The target is an antibiotic biosynthesis monooxygenase from Pseudomonadota.

Target sequence: MKTPVLVFASFHPKQGKEEDVKDILMEMVVPSRAERGNLIYEFCEQVGTKNKEKIYHLIEKYEDKSALDQHKISNHYTNYRKNIEALLSRPIGVTDLKEIR

Starting nanobody, numbered sequentially along the chain: QVQLQESGGGLVQAGGSLRLSCAASGSIDDDDEVGWYRQAPGKEREFVAAILDDKYFFYADSVKGRFTISRDNAKNTVYLQMNSLKPEDTAVYYCAVRGIMFRPSSYWGQGTQVTVSS

Predicted complex (target, then binder):
């Protein structure tokens, strides 16, 4: 029995690192969508931020917990986590979600 | 809804080249992921190459340096140039378009056979 898992992730680039963060996250889109257990992988920019701050989000959905676990051990995931952390003004915000409806 | 038709497959000797084409029956948005997958007998369909946002290019490790994806917006066509072909590249090649989450998630062509003889 498969129980879908949703993930909402948020990224706050350091000033001057916005394009570098964007490029890293763009590189995640296709490989993540190509994973057998991925159902949604969307890369978004927040609108209406104070002082035009750039804030990025990922909206992800996986068939089940096992599919999410496979995502987290992938080469593209490992590479992105390694390269992105130094470019952020705060840790990656990650919220795991369950669909109620 | 977009319909996709692949062409350009065939039989080629190892080391040879083929160019696959994917014609779309409707406009493909710049924001769409457009790409190629392949499936060998008895194996799962696997990712080959894609273009995202008309400027980000992605390749499976097994084809990097040998295959090149490109797009001709005037002809509404996506290409896969396959060089230095290996027997392991033998598969049915499928063109695919994946839109944003407000639209159906993917459209697939019927496939074109590529056979690489040793």
């Amino acid at each position: 029995m498969k129980t879908p898992v949703l993930v909402f992730a948020s990224f706050h680039p350091k000033q001057g690192k916005e394009e570098d963060v964007k490029d890293i996250l763009m590189e995640m889109v296709v490989p993540s969508r190509a994973e057998r257990g991925n159902l949604i992988y969307e890369f978004c920019e927040q609108v209406g931020t104070k002082n035009k701050e750039k804030i990025y989000h990922l909206i992800e959905k996986y068939e089940d917990k096992s599919a999410l676990d496979q995502h987290k051990i992938s080469n593209h995931y490992t590479n992105y986590r390694k390269n992105i952390e130094a470019l952020l003004s705060r840790p990656i915000g990650v919220t795991d979600l369950k669909e109620i409806r | 809804q977009v319909q996709l038709q692949e062409s350009g497959g065939g039989l080629v000797q190892a080391g040879g080249s083929l160019r696959l084409s994917c014609a779309a029956s409707g406009s493909i948005d710049d924001d769409d992921e457009v790409g190629w997958y392949r499936q060998a007998p008895g194996k799962e369909r696997e990712f080959v190459a894609a273009i995202l946002d008309d400027k980000y290019f992605f390749y499976a490790d097994s084809v990097k340096g040998r295959f090149t994806i490109s797009r001709d917006n005037a002809k509404n066509t996506v290409y896969l140039q396959m060089n230095s072909l290996k027997p392991e590249d033998t598969a049915v090649y499928y063109c695919a378009v994946r839109g944003i989450m407000f639209r159906p998630s993917s459209y697939w062509g019927q496939g074109t056979q590529v056979t690489v003889s040793s």

All structures and outcomes here are computed rather than measured, so each statement about binding is a prediction from a modelled interface.

The first mutant, p.Glu33Tyr + p.Arg98Asp, reduces predicted target engagement relative to the starting design, which remains the reference. Binder Glu33 in CDR1 normally forms a salt bridge with target Arg33, while binder Arg98 in CDR3 hydrogen-bonds to that arginine's backbone. The mutant has no reliable pose. Losing these interactions is a plausible cause, but the two effects cannot be separated.

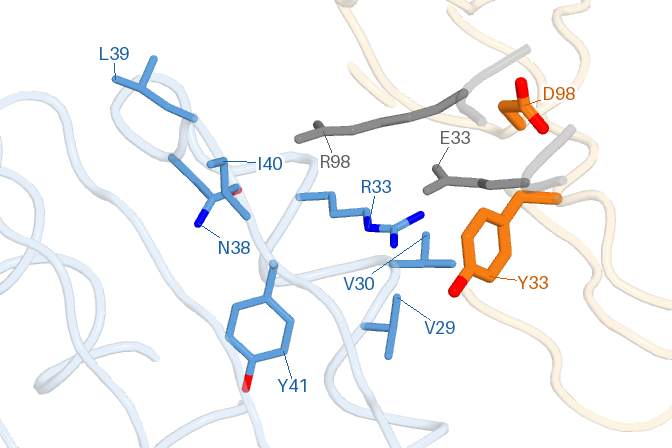
p.Glu33Tyr + p.Arg98Asp near target Val30 and Arg33, with old side chains gray, new ones orange and target residues blue. Throughout, dashed lines are the polar contacts of just the one model drawn; the text counts only contacts that most of the models share.

Once p.Tyr56Asn is introduced, the nanobody is predicted to bind more weakly. This CDR2 tyrosine hydrogen-bonds to target Asp23 and rests against target Met26. Asparagine is polar but probably too short to do both, although its placement is uncertain.

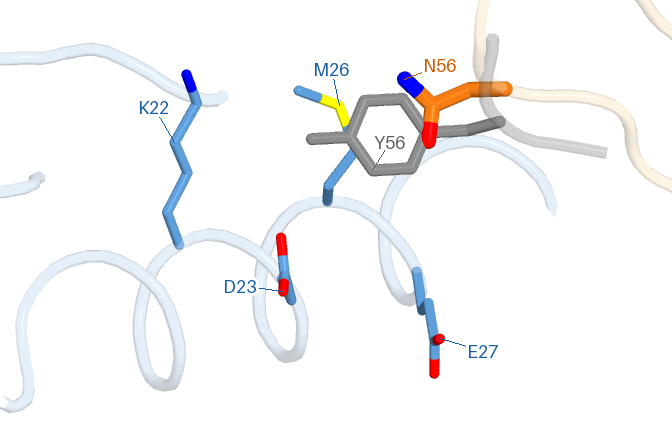
p.Tyr56Asn beside target Asp23 and Met26.

In silico, p.Met101Ala should leave affinity about the same, and it is not kept. Binder Met101 in CDR3 touches target Glu42 and hydrogen-bonds to it through the binder's main chain. Alanine could preserve that bond, but the model is too uncertain to confirm it.

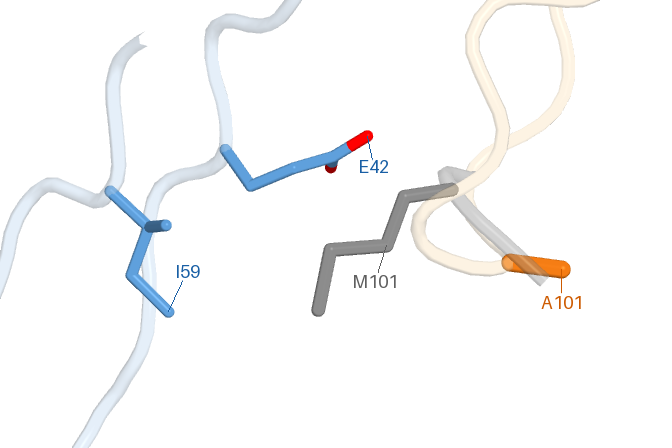
p.Met101Ala with target Glu42 and Ile59.

In a word, the prediction for p.Asp53Phe + p.Gly99Asn is worse. Binder Asp53 in CDR2 lies against target Met26, and binder Gly99 in CDR3 only grazes target Arg33 and Glu42. Both mutations add bulk, but without a dependable pose neither can be singled out.

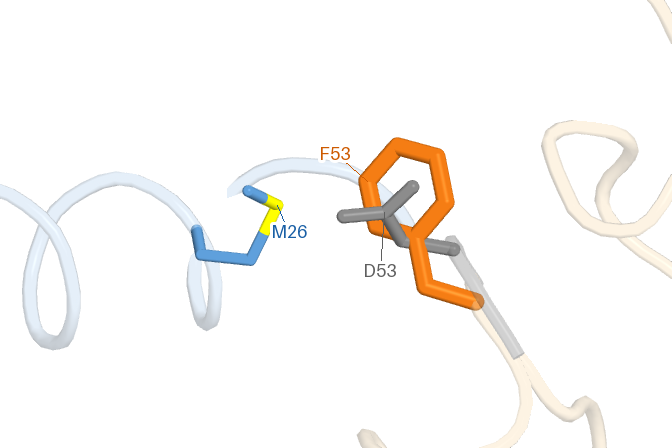
p.Asp53Phe next to target Met26.

The p.Phe58Tyr mutant is expected to bind the target less well. The original CDR2 ring contacts target Glu27, Val30 and Pro31. An added hydroxyl may be hard to accommodate there, though the new contacts are unresolved.

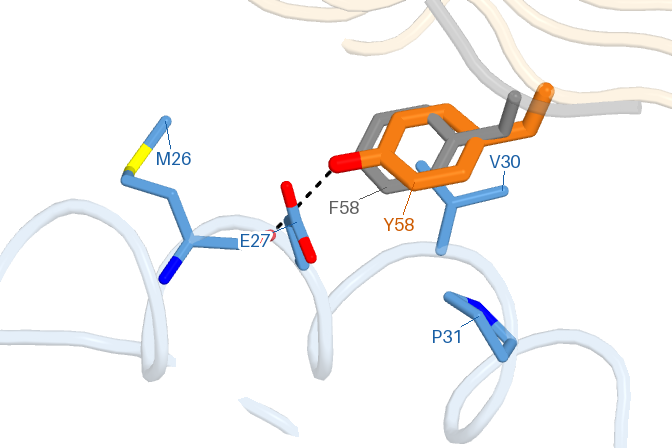
p.Phe58Tyr facing target Glu27, Val30 and Pro31.

Under p.Leu52Met, predicted affinity hardly moves, and the reference keeps leucine. Both side chains reach from CDR2 to Met26, Val29 and Val30 on a target helix. This hydrophobic patch appears to accept a flexible nonpolar residue of similar size.

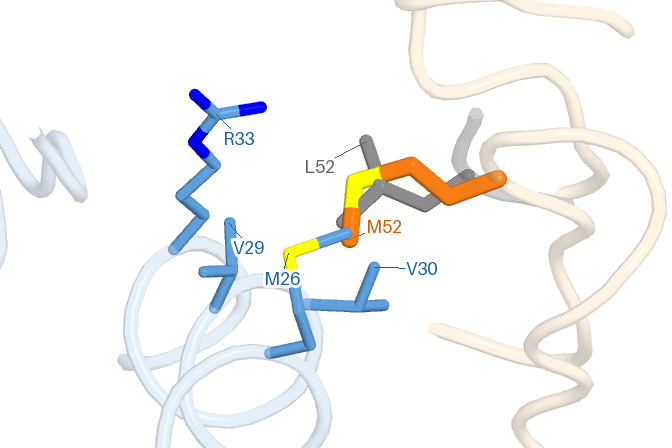
p.Leu52Met with target Met26, Val29 and Val30.

The computed effect of p.Tyr56Ile + p.Arg98Asp is reduced engagement relative to the reference. Isoleucine lacks the hydroxyl that bonds to target Asp23, and aspartate cannot donate arginine's hydrogen bond to the backbone of target Arg33. Either loss could matter, and no trustworthy pose emerges.

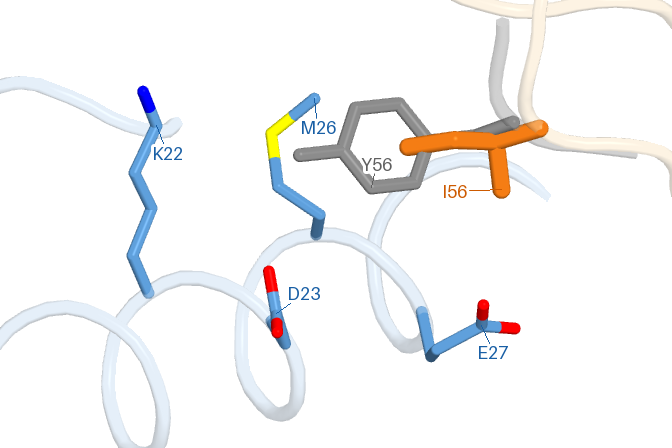
p.Tyr56Ile near target Asp23, Met26 and Glu27.

With p.Leu52Phe in place, the nanobody becomes a weaker binder in the model. Its pose is uncertain, but a rigid ring may fit poorly where leucine meets target Met26, Val29 and Val30.

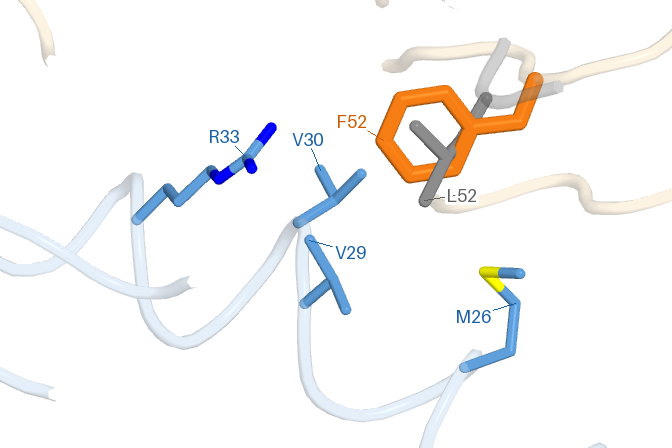
p.Leu52Phe beside target Met26, Val29 and Val30.

By computation, p.Leu52Trp should also lower affinity. The larger ring likewise finds no clear placement on leucine's patch. Since methionine is tolerated and both aromatics are not, size and shape seem to matter here beyond hydrophobicity.

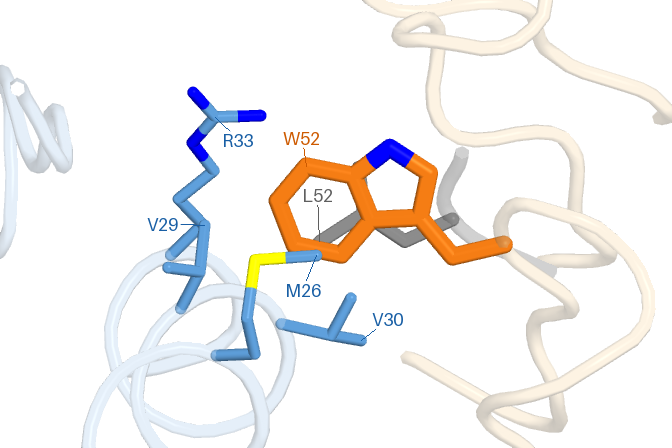
p.Leu52Trp facing target Met26, Val29 and Val30.

The one-word forecast for p.Phe102Ser is better, and this mutant becomes the reference. Neither side chain at this CDR3 position makes lasting contact with the target, so the contacts do not explain the gain.

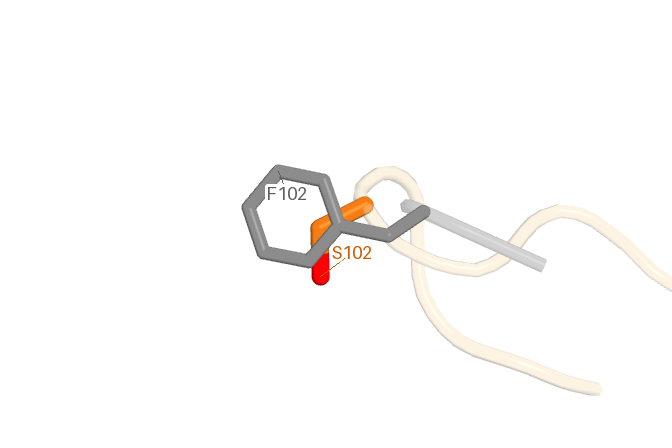
p.Phe102Ser, with the old binder laid onto the new pose and no target residue close enough to draw.

As for p.Phe58Gly, it is predicted to bind better and is carried forward. The ring's contacts with target Glu27, Val30 and Pro31 shrink to a brush with Val30. Binder Ala50 also loses contact with target Val30, and binder Arg98 now sits near the like charge of target Arg33. None of this looks favorable in itself. As tyrosine fares worse here, removing bulk may let the surfaces settle together more easily.

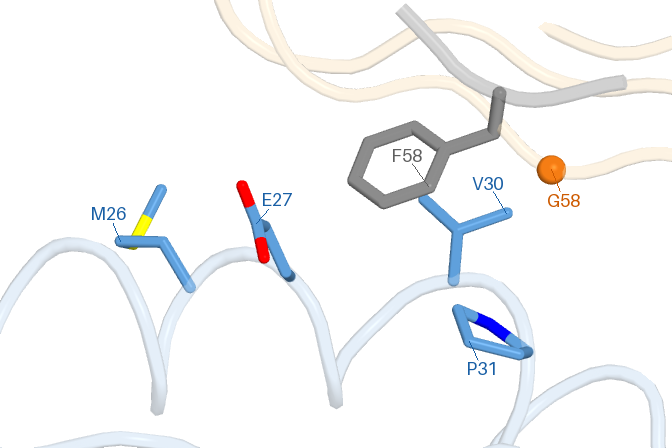
p.Phe58Gly near target Glu27, Val30 and Pro31.

Under p.Tyr56Val, modelled affinity moves downward. Valine still touches target Met26 and Glu27 and adds Val30, but the hydrogen bond to target Asp23 disappears. A regained main-chain bond from binder Met101 to target Glu42 does not compensate. Together with the asparagine result, this suggests that tyrosine's reach and hydroxyl work in combination.

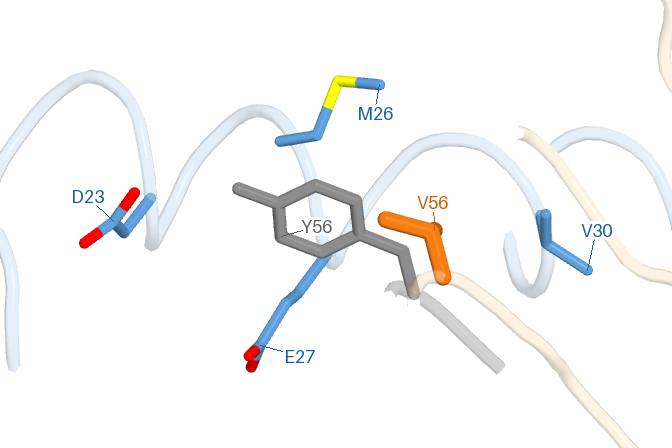
p.Tyr56Val with target Asp23, Met26, Glu27 and Val30.

For p.Asp31Asn + p.Arg98Leu, predicted engagement is lower than in the reference. Binder position 31 in CDR1 has no stable target contact before or after. Leucine removes a like-charge pairing with target Arg33, yet only skims the residue that arginine lay against, and binder Tyr56 loses its bond to target Asp23. The contacts point toward binder position 98 without isolating it.

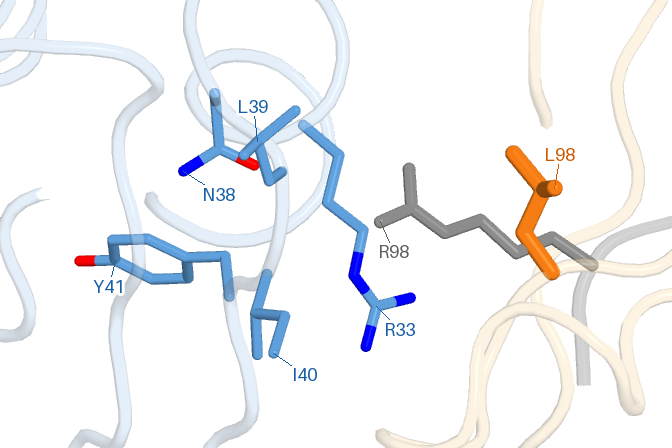
p.Arg98Leu near target Arg33, Asn38 and Leu39.

Once p.Arg98Trp + p.Gly99Lys is introduced, weaker binding is expected. Tryptophan keeps contact with target Arg33 and adds Leu39, while lysine, like glycine, scarcely reaches target Glu42. Binder Arg103 gains contact with target Ile40 but approaches the positive target Lys61, and binder Tyr56 again loses its hydrogen bond. These costs may outweigh the added packing.

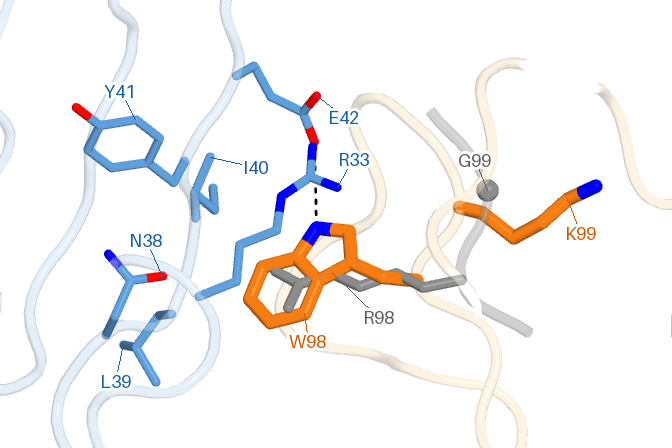
p.Arg98Trp + p.Gly99Lys with target Arg33, Leu39 and Glu42.

In silico, p.Tyr56Met + p.Arg98Tyr should lower affinity. Methionine stays against target Met26 and Glu27 but gives up the bond to Asp23. The new tyrosine keeps contact with target Arg33 and hydrogen-bonds to target Asn38, while binder Leu52 comes away from its entire hydrophobic patch. Gains along CDR3 seem unable to repay the losses at CDR2.

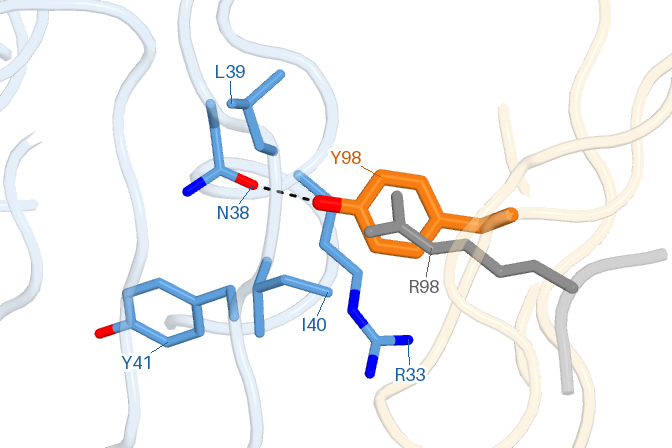
p.Arg98Tyr beside target Arg33 and Asn38.

Summed up briefly, the prediction for p.Glu33Ala + p.Gly99Pro is far worse. Alanine cannot form the salt bridge to target Arg33, and proline constrains CDR3 where glycine lightly touched target Glu42. Either could disrupt the complex, for which no convincing pose is found.

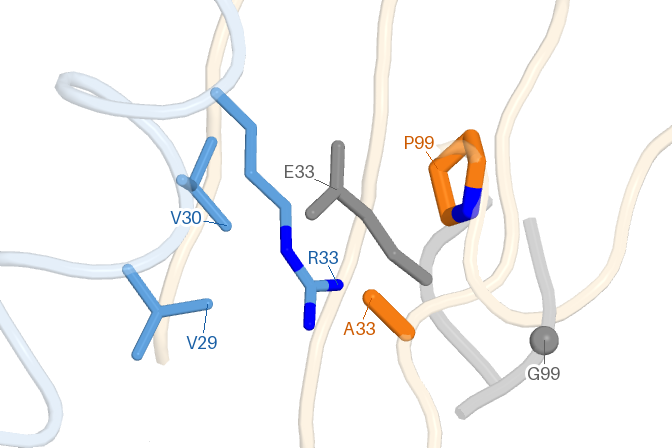
p.Glu33Ala + p.Gly99Pro near target Val29, Val30 and Arg33.

The p.Asp30Ser + p.Phe57Thr mutant is predicted to bind better and becomes the reference. Binder position 30 in CDR1 has no steady contact in either form, and position 57 in CDR2 continues only to graze target Val30. The gains appear elsewhere: binder Asp53 meets target Met26, and binder Met101 contacts target Ile40 and recovers its main-chain bond to target Glu42. The effect is probably indirect and cannot be assigned to either mutation alone.

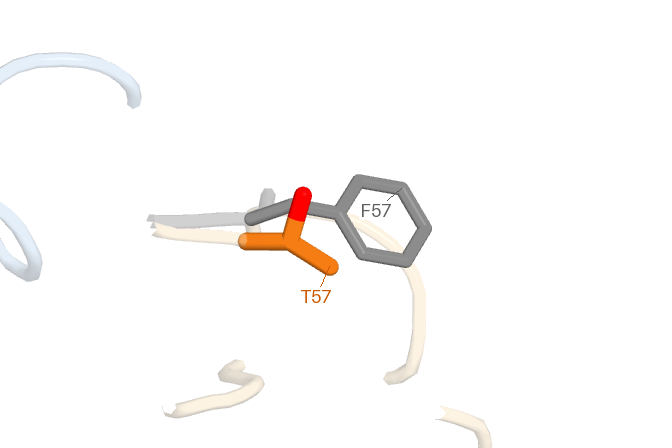
p.Phe57Thr, with no target residue close enough to draw.

The best design overall carries p.Asp30Ser + p.Phe57Thr + p.Phe58Gly + p.Phe102Ser. It is predicted to bind far better than the start, with moderate confidence in the modelled interface.

Final sequence: QVQLQESGGGLVQAGGSLRLSCAASGSIDSDDEVGWYRQAPGKEREFVAAILDDKYTGYADSVKGRFTISRDNAKNTVYLQMNSLKPEDTAVYYCAVRGIMSRPSSYWGQGTQVTVSS

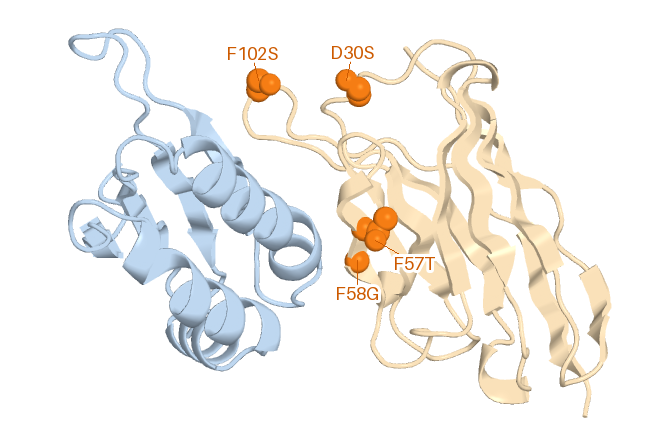
The whole final complex, with the target pale blue, the binder pale orange and side chains that differ from the start as orange spheres.

The predictions favor a binder that covers the target's helical surface from Asp23 to Ala34 and extends to the strand bearing Ile40 and Glu42. Binder position 52 suits leucine or methionine against target Met26, Val29 and Val30, and binder position 56 suits tyrosine, which reaches target Asp23. Binder Phe47 and Asp53 add contact with target Ala34 and Met26, respectively. Binder Glu33 and Arg98 engage target Arg33 and are best retained, although both are tested only in double mutants. Binder Ile100 and Met101 meet target Glu42, with the main chain at 101 possibly mattering more than its side chain.

The models disfavor phenylalanine or tryptophan at binder position 52, tyrosine at 58, and changes that cost the hydrogen bond to target Asp23. They favor keeping the central contacts while trading phenylalanines for smaller residues: glycine at binder position 58, serine at 102, and threonine at 57 together with serine at 30.